Scientist: A tryptophan sits on a strand of our target, a HigB family toxin from a type II toxin-antitoxin system, amid hydrophobic and basic residues. How does the minibinder meet it?

The target sequence is MKIISVKVLRDFWAENPDAEQPLKAWVDESIKADWKTPAEIKDQYRSASILKNKRVVFNIKGNDYRLIVAVAYLRGWMFVKFIGTHKEYDVINAETIERK

The starting binder is QDFDFDDDFFDEDDEEDLYELSQFSERDLPAAIEFNIDDGGFSNEAEVEEMLRLLRRIKRGDRAAARRLLRLARRRGNRLLAIIVYVLARKLFQ

Here is the predicted structure of the unmutated complex.
């Protein structure tokens, strides 16, 4: 998959150092992956939540962090929409949040 | 001819998105725009339809349509959509 963009995640782990290795692992796995369906993501990430056909919420470092991406399965694109703590996630709308 | 925007439109925080999206083909950029219009949290169906009409005009070489779509994306706070529109417009009108 192509990730747009990893800089959002790097900026986050600069402020949240314990997220660095879990997010790097997720990035490496996602770049290597060719997920064609939400089911294929859930096969690899059982705790992932599928929101609408296009958005996926990943748990990063257990339940500490939430990552939201919009997935264009036909093209193999992933657009980063949100990365934050569990507390930050609880106050946003995961289906509609956009980067500002 | 360069696409005519204010010099401060995008900053250093956008550089990686600009780089990654500039690797997209001119064929893929319209598809990325359409995807982000559909996923962009726009609750108004008439606005979504207007954005899709603007995209069709951009594909036909309408520079003013690109400016208008970019303004709409910015007004709605959808920075990612704005970046993708900008990259397409730069490739078409530069």
């Amino acid at each position: 998959m192509k990730i747009i963009s990893v800089k959002v995640l790097r900026d986050f782990w600069a402020e949240n150092p314990d997220a660095e290795q879990p997010l790097k692992a997720w990035v490496d796995e996602s770049i290597k992956a060719d997920w064609k369906t939400p089911a294929e993501i859930k096969d690899q990430y059982r705790s992932a939540s599928i929101l609408k056909n296009k958005r996926v919420v990943f748990n990063i470092k257990g339940n500490d962090y939430r990552l939201i991406v919009a997935v264009a399965y036909l093209r193999g694109w992933m657009f980063v929409k949100f990365i934050g703590t569990h507390k930050e996630y609880d106050v946003i709308n995961a289906e509609t949040i956009e980067r500002k | 001819q360069d696409f005519d925007f204010d010099d401060d439109f995008f900053d250093e925080d956008d550089e990686e998105d600009l780089y990654e999206l500039s690797q997209f083909s001119e064929r893929d950029l319209p598809a990325a725009i359409e995807f982000n219009i559909d996923d962009g949290g726009f609750s108004n169906e008439a606005e979504v339809e207007e954005m899709l009409r603007l995209l069709r005009r951009i594909k036909r070489g309408d520079r003013a349509a690109a400016r208008r779509l970019l303004r709409l994306a910015r007004r709605r706070g959808n920075r990612l959509l704005a970046i993708i529109v900008y990259v397409l417009a730069r490739k078409l009108f530069q």

Colleague: All the structures and outcomes here are computed, reflecting predicted interface quality with no experiment behind them. That tryptophan, W77, lies against the binder's F24, D28, A31 and A32. Binder F35 covers a neighbouring hydrophobic patch, and several acidic binder residues pair with target lysines and arginines.

Scientist: With that design as the baseline, what do the binder substitutions F24M and N36E do?

Colleague: Predicted affinity falls sharply. In the baseline, loop residue F24 rests on target K2, I4 and W77, while N36 in helix 2 hydrogen-bonds to target K81. The variant has no reliable placement, so losing the ring and adding the charge both remain possible causes.

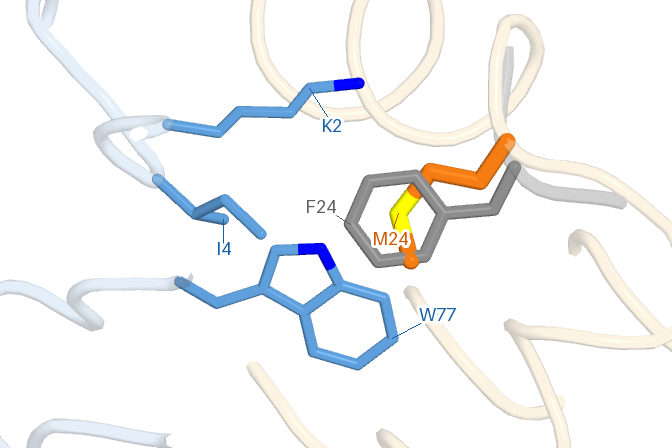
F24M beside target K2, I4 and W77, with the old side chain gray, the new one orange and target residues blue. Throughout, dashed lines are the polar contacts of just the one model drawn; the discussion ignores those that don't recur across predictions.

Scientist: What about D13Y with F24Y?

Colleague: There is a large fall in predicted affinity. Helix 1 gives up the carboxylate that pairs with target K7, and the ring next to target W77 gains a hydroxyl. Either could be costly, but no dependable complex emerges to show which.

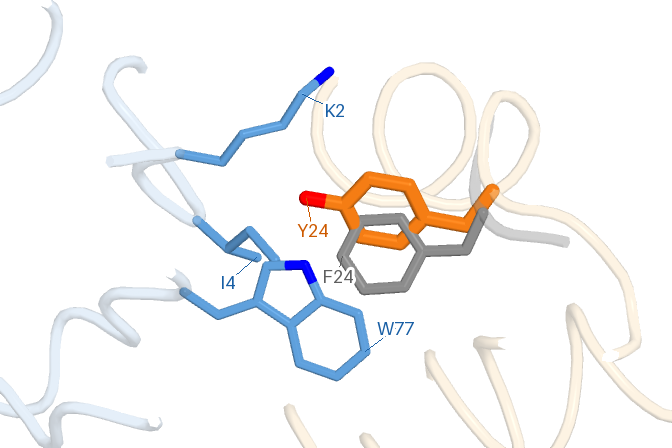
F24Y with target K2, I4 and W77.

Scientist: And D17Q with A31W?

Colleague: Predicted affinity falls, and the binder docks differently. D17 in helix 1 hydrogen-bonds to target S5 and pairs with R99, whereas Q17 hydrogen-bonds to target R75. Position 31 in helix 2 moves from target W77 to R99. Tryptophan may be too bulky for alanine's place, though the lost charge could matter too.

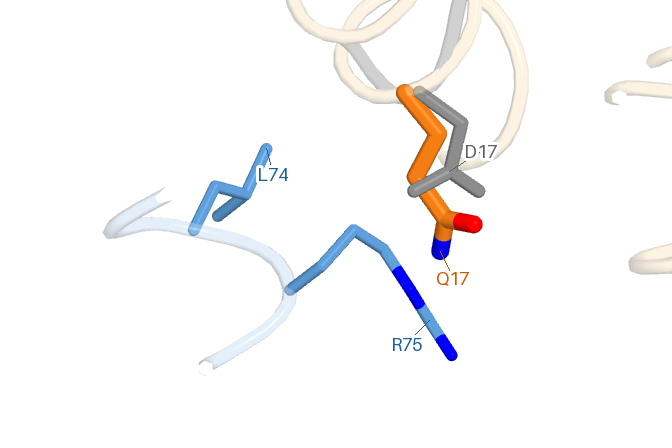
D17Q near target L74 and R75, with the old binder laid onto the new pose.

Scientist: How does the variant with D17Y and R79W fare?

Colleague: Its predicted affinity falls steeply. Tyrosine cannot keep the salt bridge to target R99, and tryptophan replaces a helix 5 arginine lying against target K100. The docking is too uncertain to say what either ring touches.

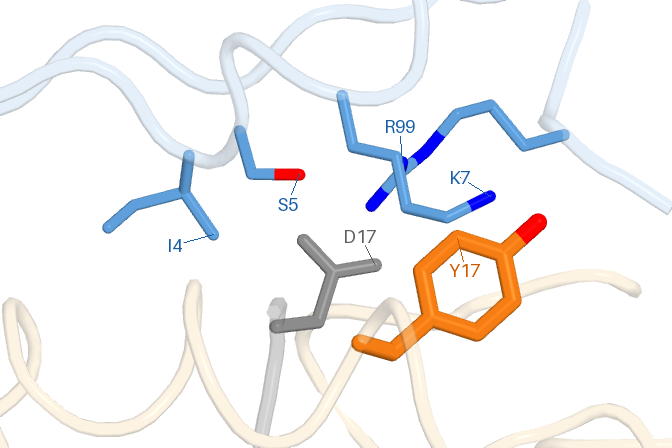
D17Y laid onto the earlier pose, with target I4, S5, K7 and R99.

Scientist: What comes of E16G and F35Y?

Colleague: Affinity is predicted to fall, with the binder repositioned. E16 in helix 1 lies against target S5 and K7 and pairs with R10, while glycine only grazes target L74. F35 in helix 2 covers target K54, A70, V71, A72 and F79, but tyrosine ends up at target K2. The hydroxyl may suit that mostly nonpolar patch poorly, and glycine may loosen the helix.

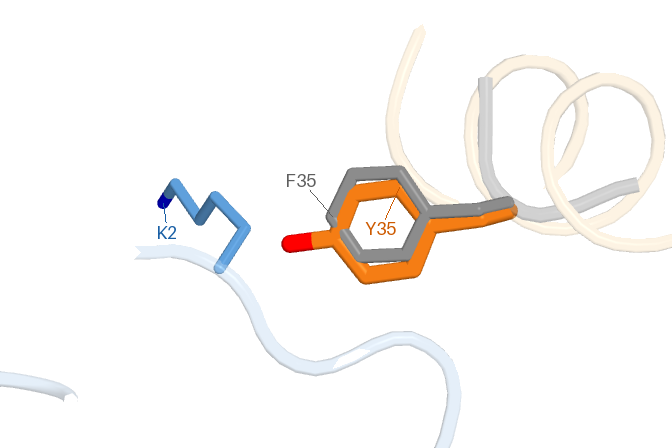
F35Y near target K2, with the old binder laid onto the new pose.

Scientist: Take E20D together with N78M.

Colleague: Predicted affinity falls a long way, leaving no trustworthy arrangement. In the baseline, E20 in helix 1 just brushes target I4, and loop residue N78 leans on target E98. Those modest contacts do not explain so large a loss.

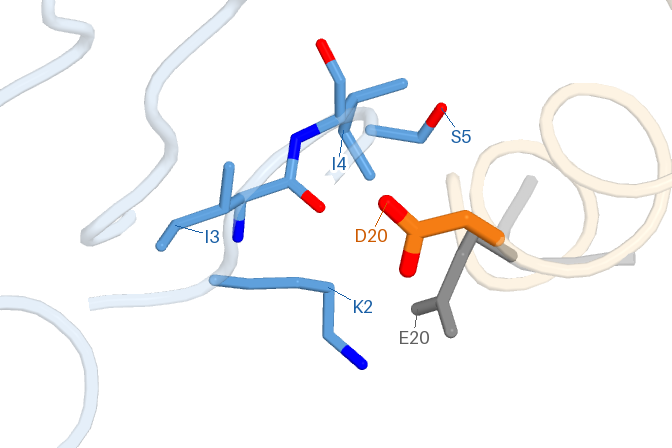
E20D laid onto the earlier pose, with target K2, I3, I4 and S5.

Scientist: What happens with E16D and F35H?

Colleague: A steep fall in affinity is predicted. Aspartate shortens the side chain that reaches target R10, and histidine offers a smaller, more polar ring to the patch around target A72 and F79. Poorer hydrophobic packing is plausible, but the variant cannot be placed with confidence.

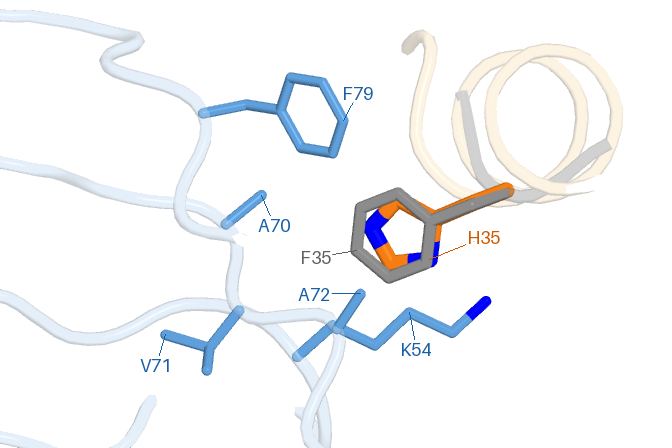
F35H laid onto the earlier pose, with target K54, A70, V71, A72 and F79.

Scientist: And Q1G with I83L?

Colleague: Predicted affinity rises, and both substitutions enter the baseline. Neither the N-terminal residue nor position 83 in helix 5 steadily touches the target, before or after. Elsewhere, binder L80 gains contact with target R99, and binder E16 leaves target S5. Binder D13 trades its salt bridge to target K7 for a backbone hydrogen bond and escapes the like charge of target D11. The benefit seems indirect, and the contacts do not settle its source.

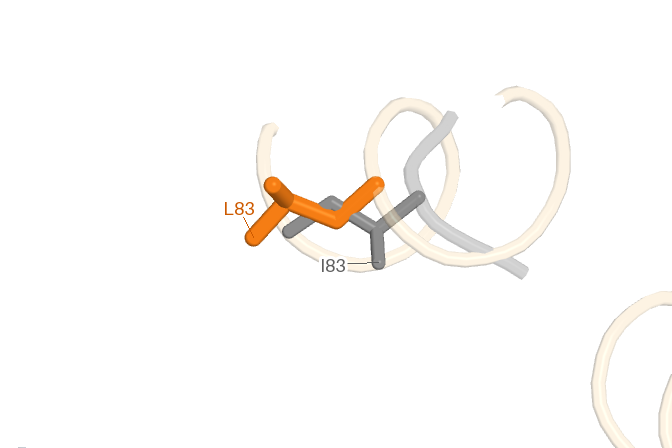
I83L, with no target residue close enough to be drawn.

Scientist: From there, what do E16D and D39N give?

Colleague: They give a large fall in predicted affinity, with no credible docking. Baseline E16 pairs with target R10. D39 in helix 2 forms salt bridges with target R55 and K81 and a backbone hydrogen bond to R55, although it sits near the target's acidic E98. Shortening one acid while neutralizing the other might weaken that pairing.

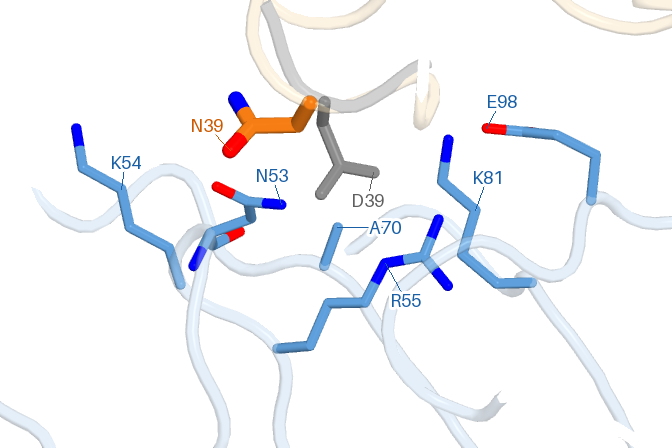
D39N laid onto the earlier pose, with target N53, K54, R55, A70, K81 and E98.

Scientist: How about D28W and N78Y?

Colleague: Predicted affinity falls heavily. D28 in helix 2 pairs with target R75 while touching W77, and tryptophan removes that charge and adds bulk. Tyrosine also enlarges the loop residue beside target E98. Crowding is possible, though the new contacts are unresolved.

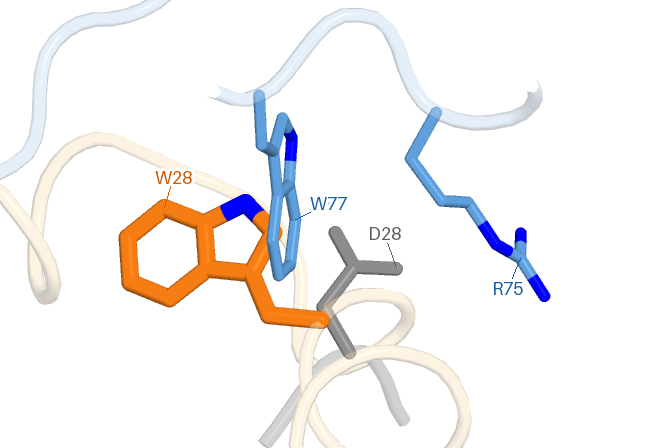
D28W with target R75 and W77.

Scientist: What about E16D with D39S?

Colleague: Predicted affinity rises, making this the baseline. D16 still lies against target K7 and now forms its salt bridge there instead of with R10. S39 gives up the salt bridges to target R55 and K81, but keeps the backbone hydrogen bond to R55 and avoids the repulsion from E98. Both S39 and F35 gain contact with target K54. Since E16D also accompanies D39N, the comparison favors serine over asparagine at 39, perhaps because it is smaller. It also shows that E16D can be accommodated.

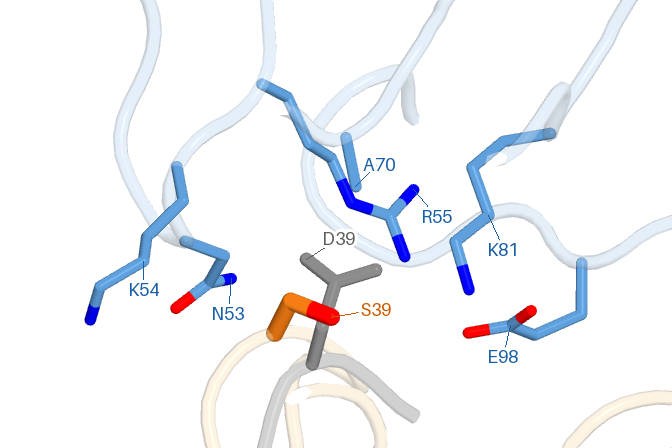
D39S with target N53, K54, R55, A70, K81 and E98.

Scientist: Where do D17E and D28T leave things?

Colleague: Predicted affinity holds about level, so the baseline stays. E17 keeps the salt bridge to target R99 and adds a hydrogen bond to S5. T28 still touches target W77 but cannot pair with R75, and binder D16 loses its bridge to target K7. Gains and losses may cancel.

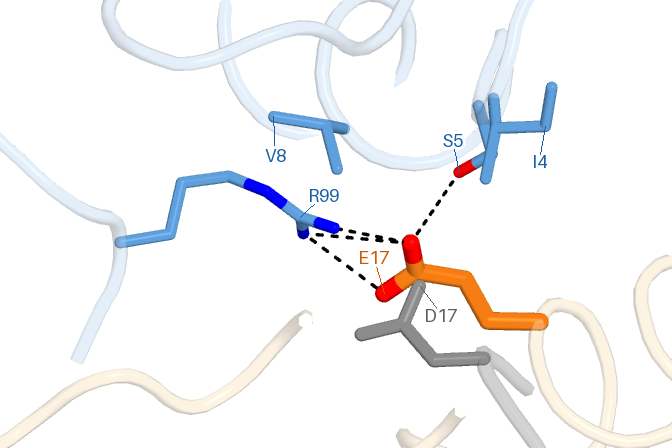
D17E with target I4, S5, V8 and R99.

Scientist: And two histidines, D28H and N36H?

Colleague: Modelled affinity falls sharply. H28 stays against target W77 without the R75 salt bridge, and H36 rests on target F79 instead of hydrogen-bonding to K81. Binder S39 also loses its backbone bond to target R55. The T28 variant tolerates losing the R75 bridge, so I suspect the disturbance around 36 and 39.

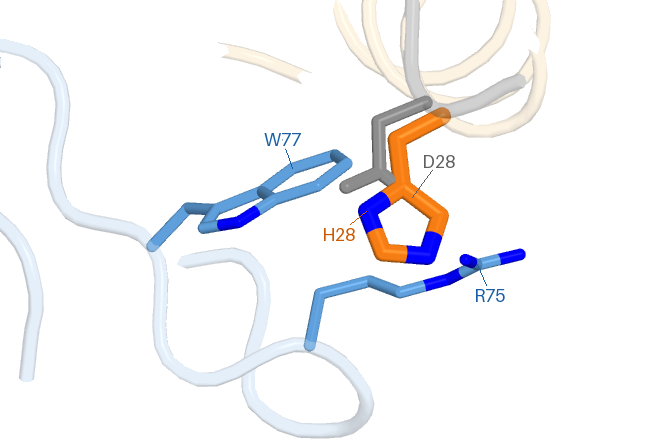
D28H with target R75 and W77.

Scientist: What does D2A with N36E do?

Colleague: It brings a large fall in predicted affinity. Position 2, in the opening loop, has no lasting target contact either way. E36 turns the hydrogen bond to target K81 into a salt bridge, but approaches target E98, while binder D16 loses its bridge to target K7. Repulsion may outweigh the new pairing, and both variants containing N36E fare badly, though neither isolates it.

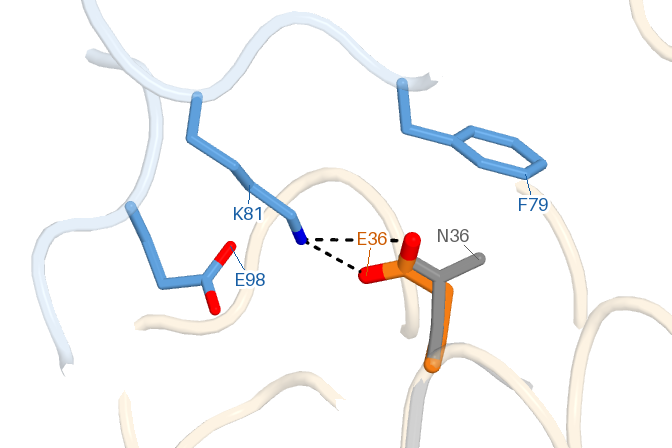
N36E with target F79, K81 and E98.

Scientist: Suppose the substitutions are E20F and F35V.

Colleague: Predicted affinity falls far below the baseline. Position 20 shifts from target S5 to I3 and I4. V35 retains target A72 and F79 but no longer reaches K54, A70 or V71. Valine probably underfills the patch, and a new salt bridge from binder D38 to target K54 does not rescue the variant.

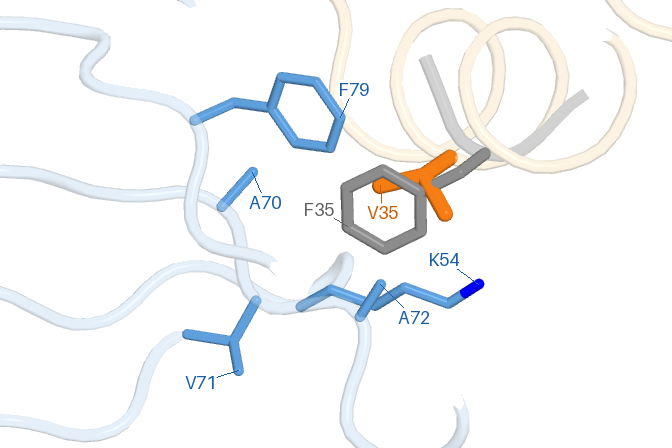
F35V with target K54, A70, V71, A72 and F79.

Scientist: How do D38R and S39N turn out?

Colleague: Expected affinity falls steeply. D38 in helix 2 only skims target N53, and arginine finds no stable partner. N39 lies against target N53 and K54 but lacks serine's backbone bond to R55. That fits asparagine being awkward here, although a positive charge at 38 may also be unwelcome near this basic surface.

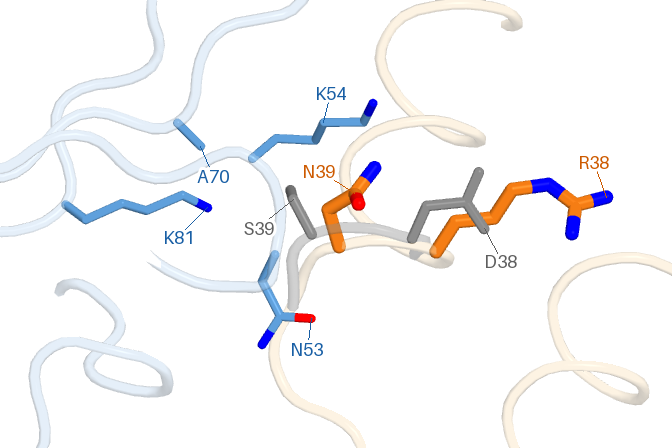
S39N and D38R with target N53, K54, A70 and K81.

Scientist: And N36M with S39R?

Colleague: The prediction is a large fall in affinity, without a well-defined complex. Methionine cannot reproduce asparagine's hydrogen bond to target K81, and arginine would bring bulk and positive charge toward target K54 and R55. Either could disrupt this end of helix 2.

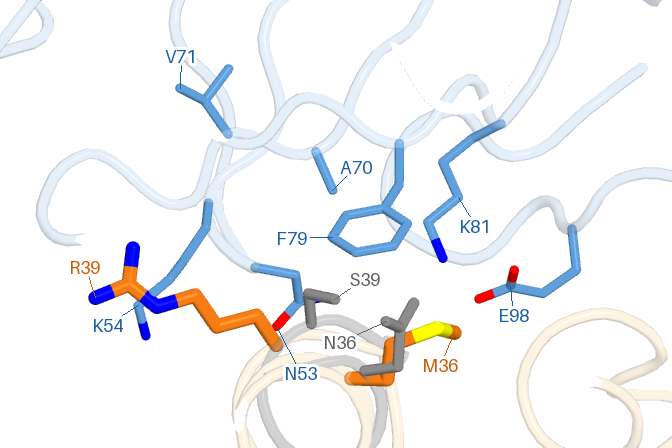
S39R and N36M laid onto the earlier pose, with target N53, K54, A70, V71, F79, K81 and E98.

Scientist: What about D28E with S39D?

Colleague: Predicted affinity falls sharply. E28 touches target W77 but misses R75, despite keeping its charge. D39 regains the bridges to target R55 and K81, along with the proximity to E98. Binder N78 loses its hydrogen bond to target E98, and binder D16 switches its bridge from target K7 to R10. Restoring salt bridges evidently guarantees little, though either substitution could cause the loss.

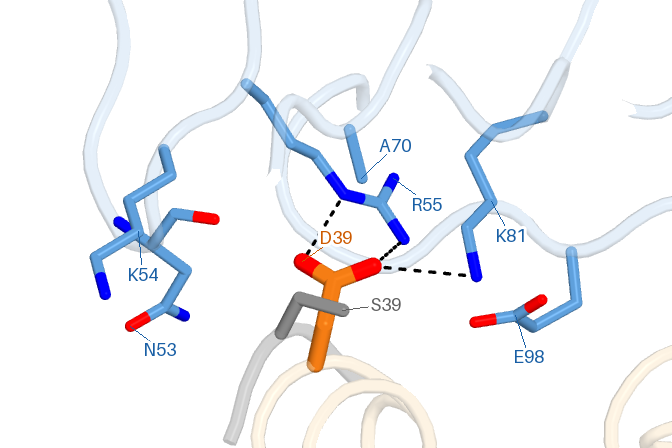
S39D with target N53, K54, R55, A70, K81 and E98.

Scientist: Which design comes out best overall?

Colleague: The one carrying Q1G, E16D, D39S and I83L, whose predicted affinity is far above the start and whose interface is confidently modelled.

Its sequence is GDFDFDDDFFDEDDEDDLYELSQFSERDLPAAIEFNIDSGGFSNEAEVEEMLRLLRRIKRGDRAAARRLLRLARRRGNRLLALIVYVLARKLFQ

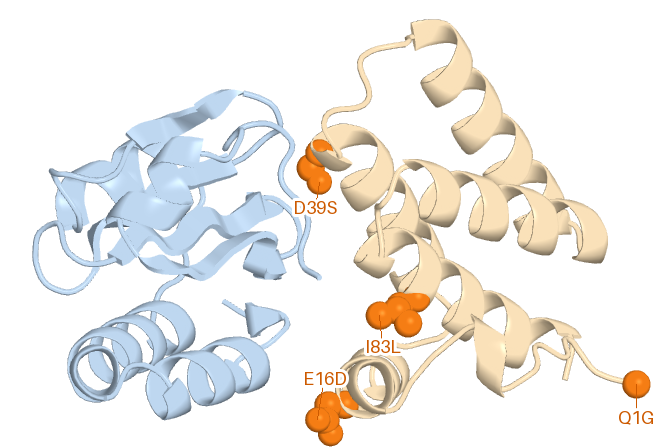
The final complex, with the target pale blue, the binder pale orange and side chains that differ from the start as orange spheres.

Scientist: So what does this target want from a binder?

Colleague: The predictions favor a hydrophobic centre: binder F35 across target A70, V71, A72 and F79, binder L80 against that same F79, and binder F24 with small alanines at 31 and 32 around target W77. At the rim, they favor acids at 16, 17 and 28 facing target K7, R99 and R75, though threonine at 28 is tolerated alongside E17. Where target K81 and E98 mix opposite charges, neutral polar residues do best, namely binder N36, N78 and a small S39 that keeps its backbone bond to target R55.

Because the substitutions come in pairs, most single-position lessons are inferences. With that caution, the predictions argue against smaller or more polar replacements for the phenylalanines at 24 and 35, bulky aromatics at the rim, an acid at 36, and asparagine or arginine at 39.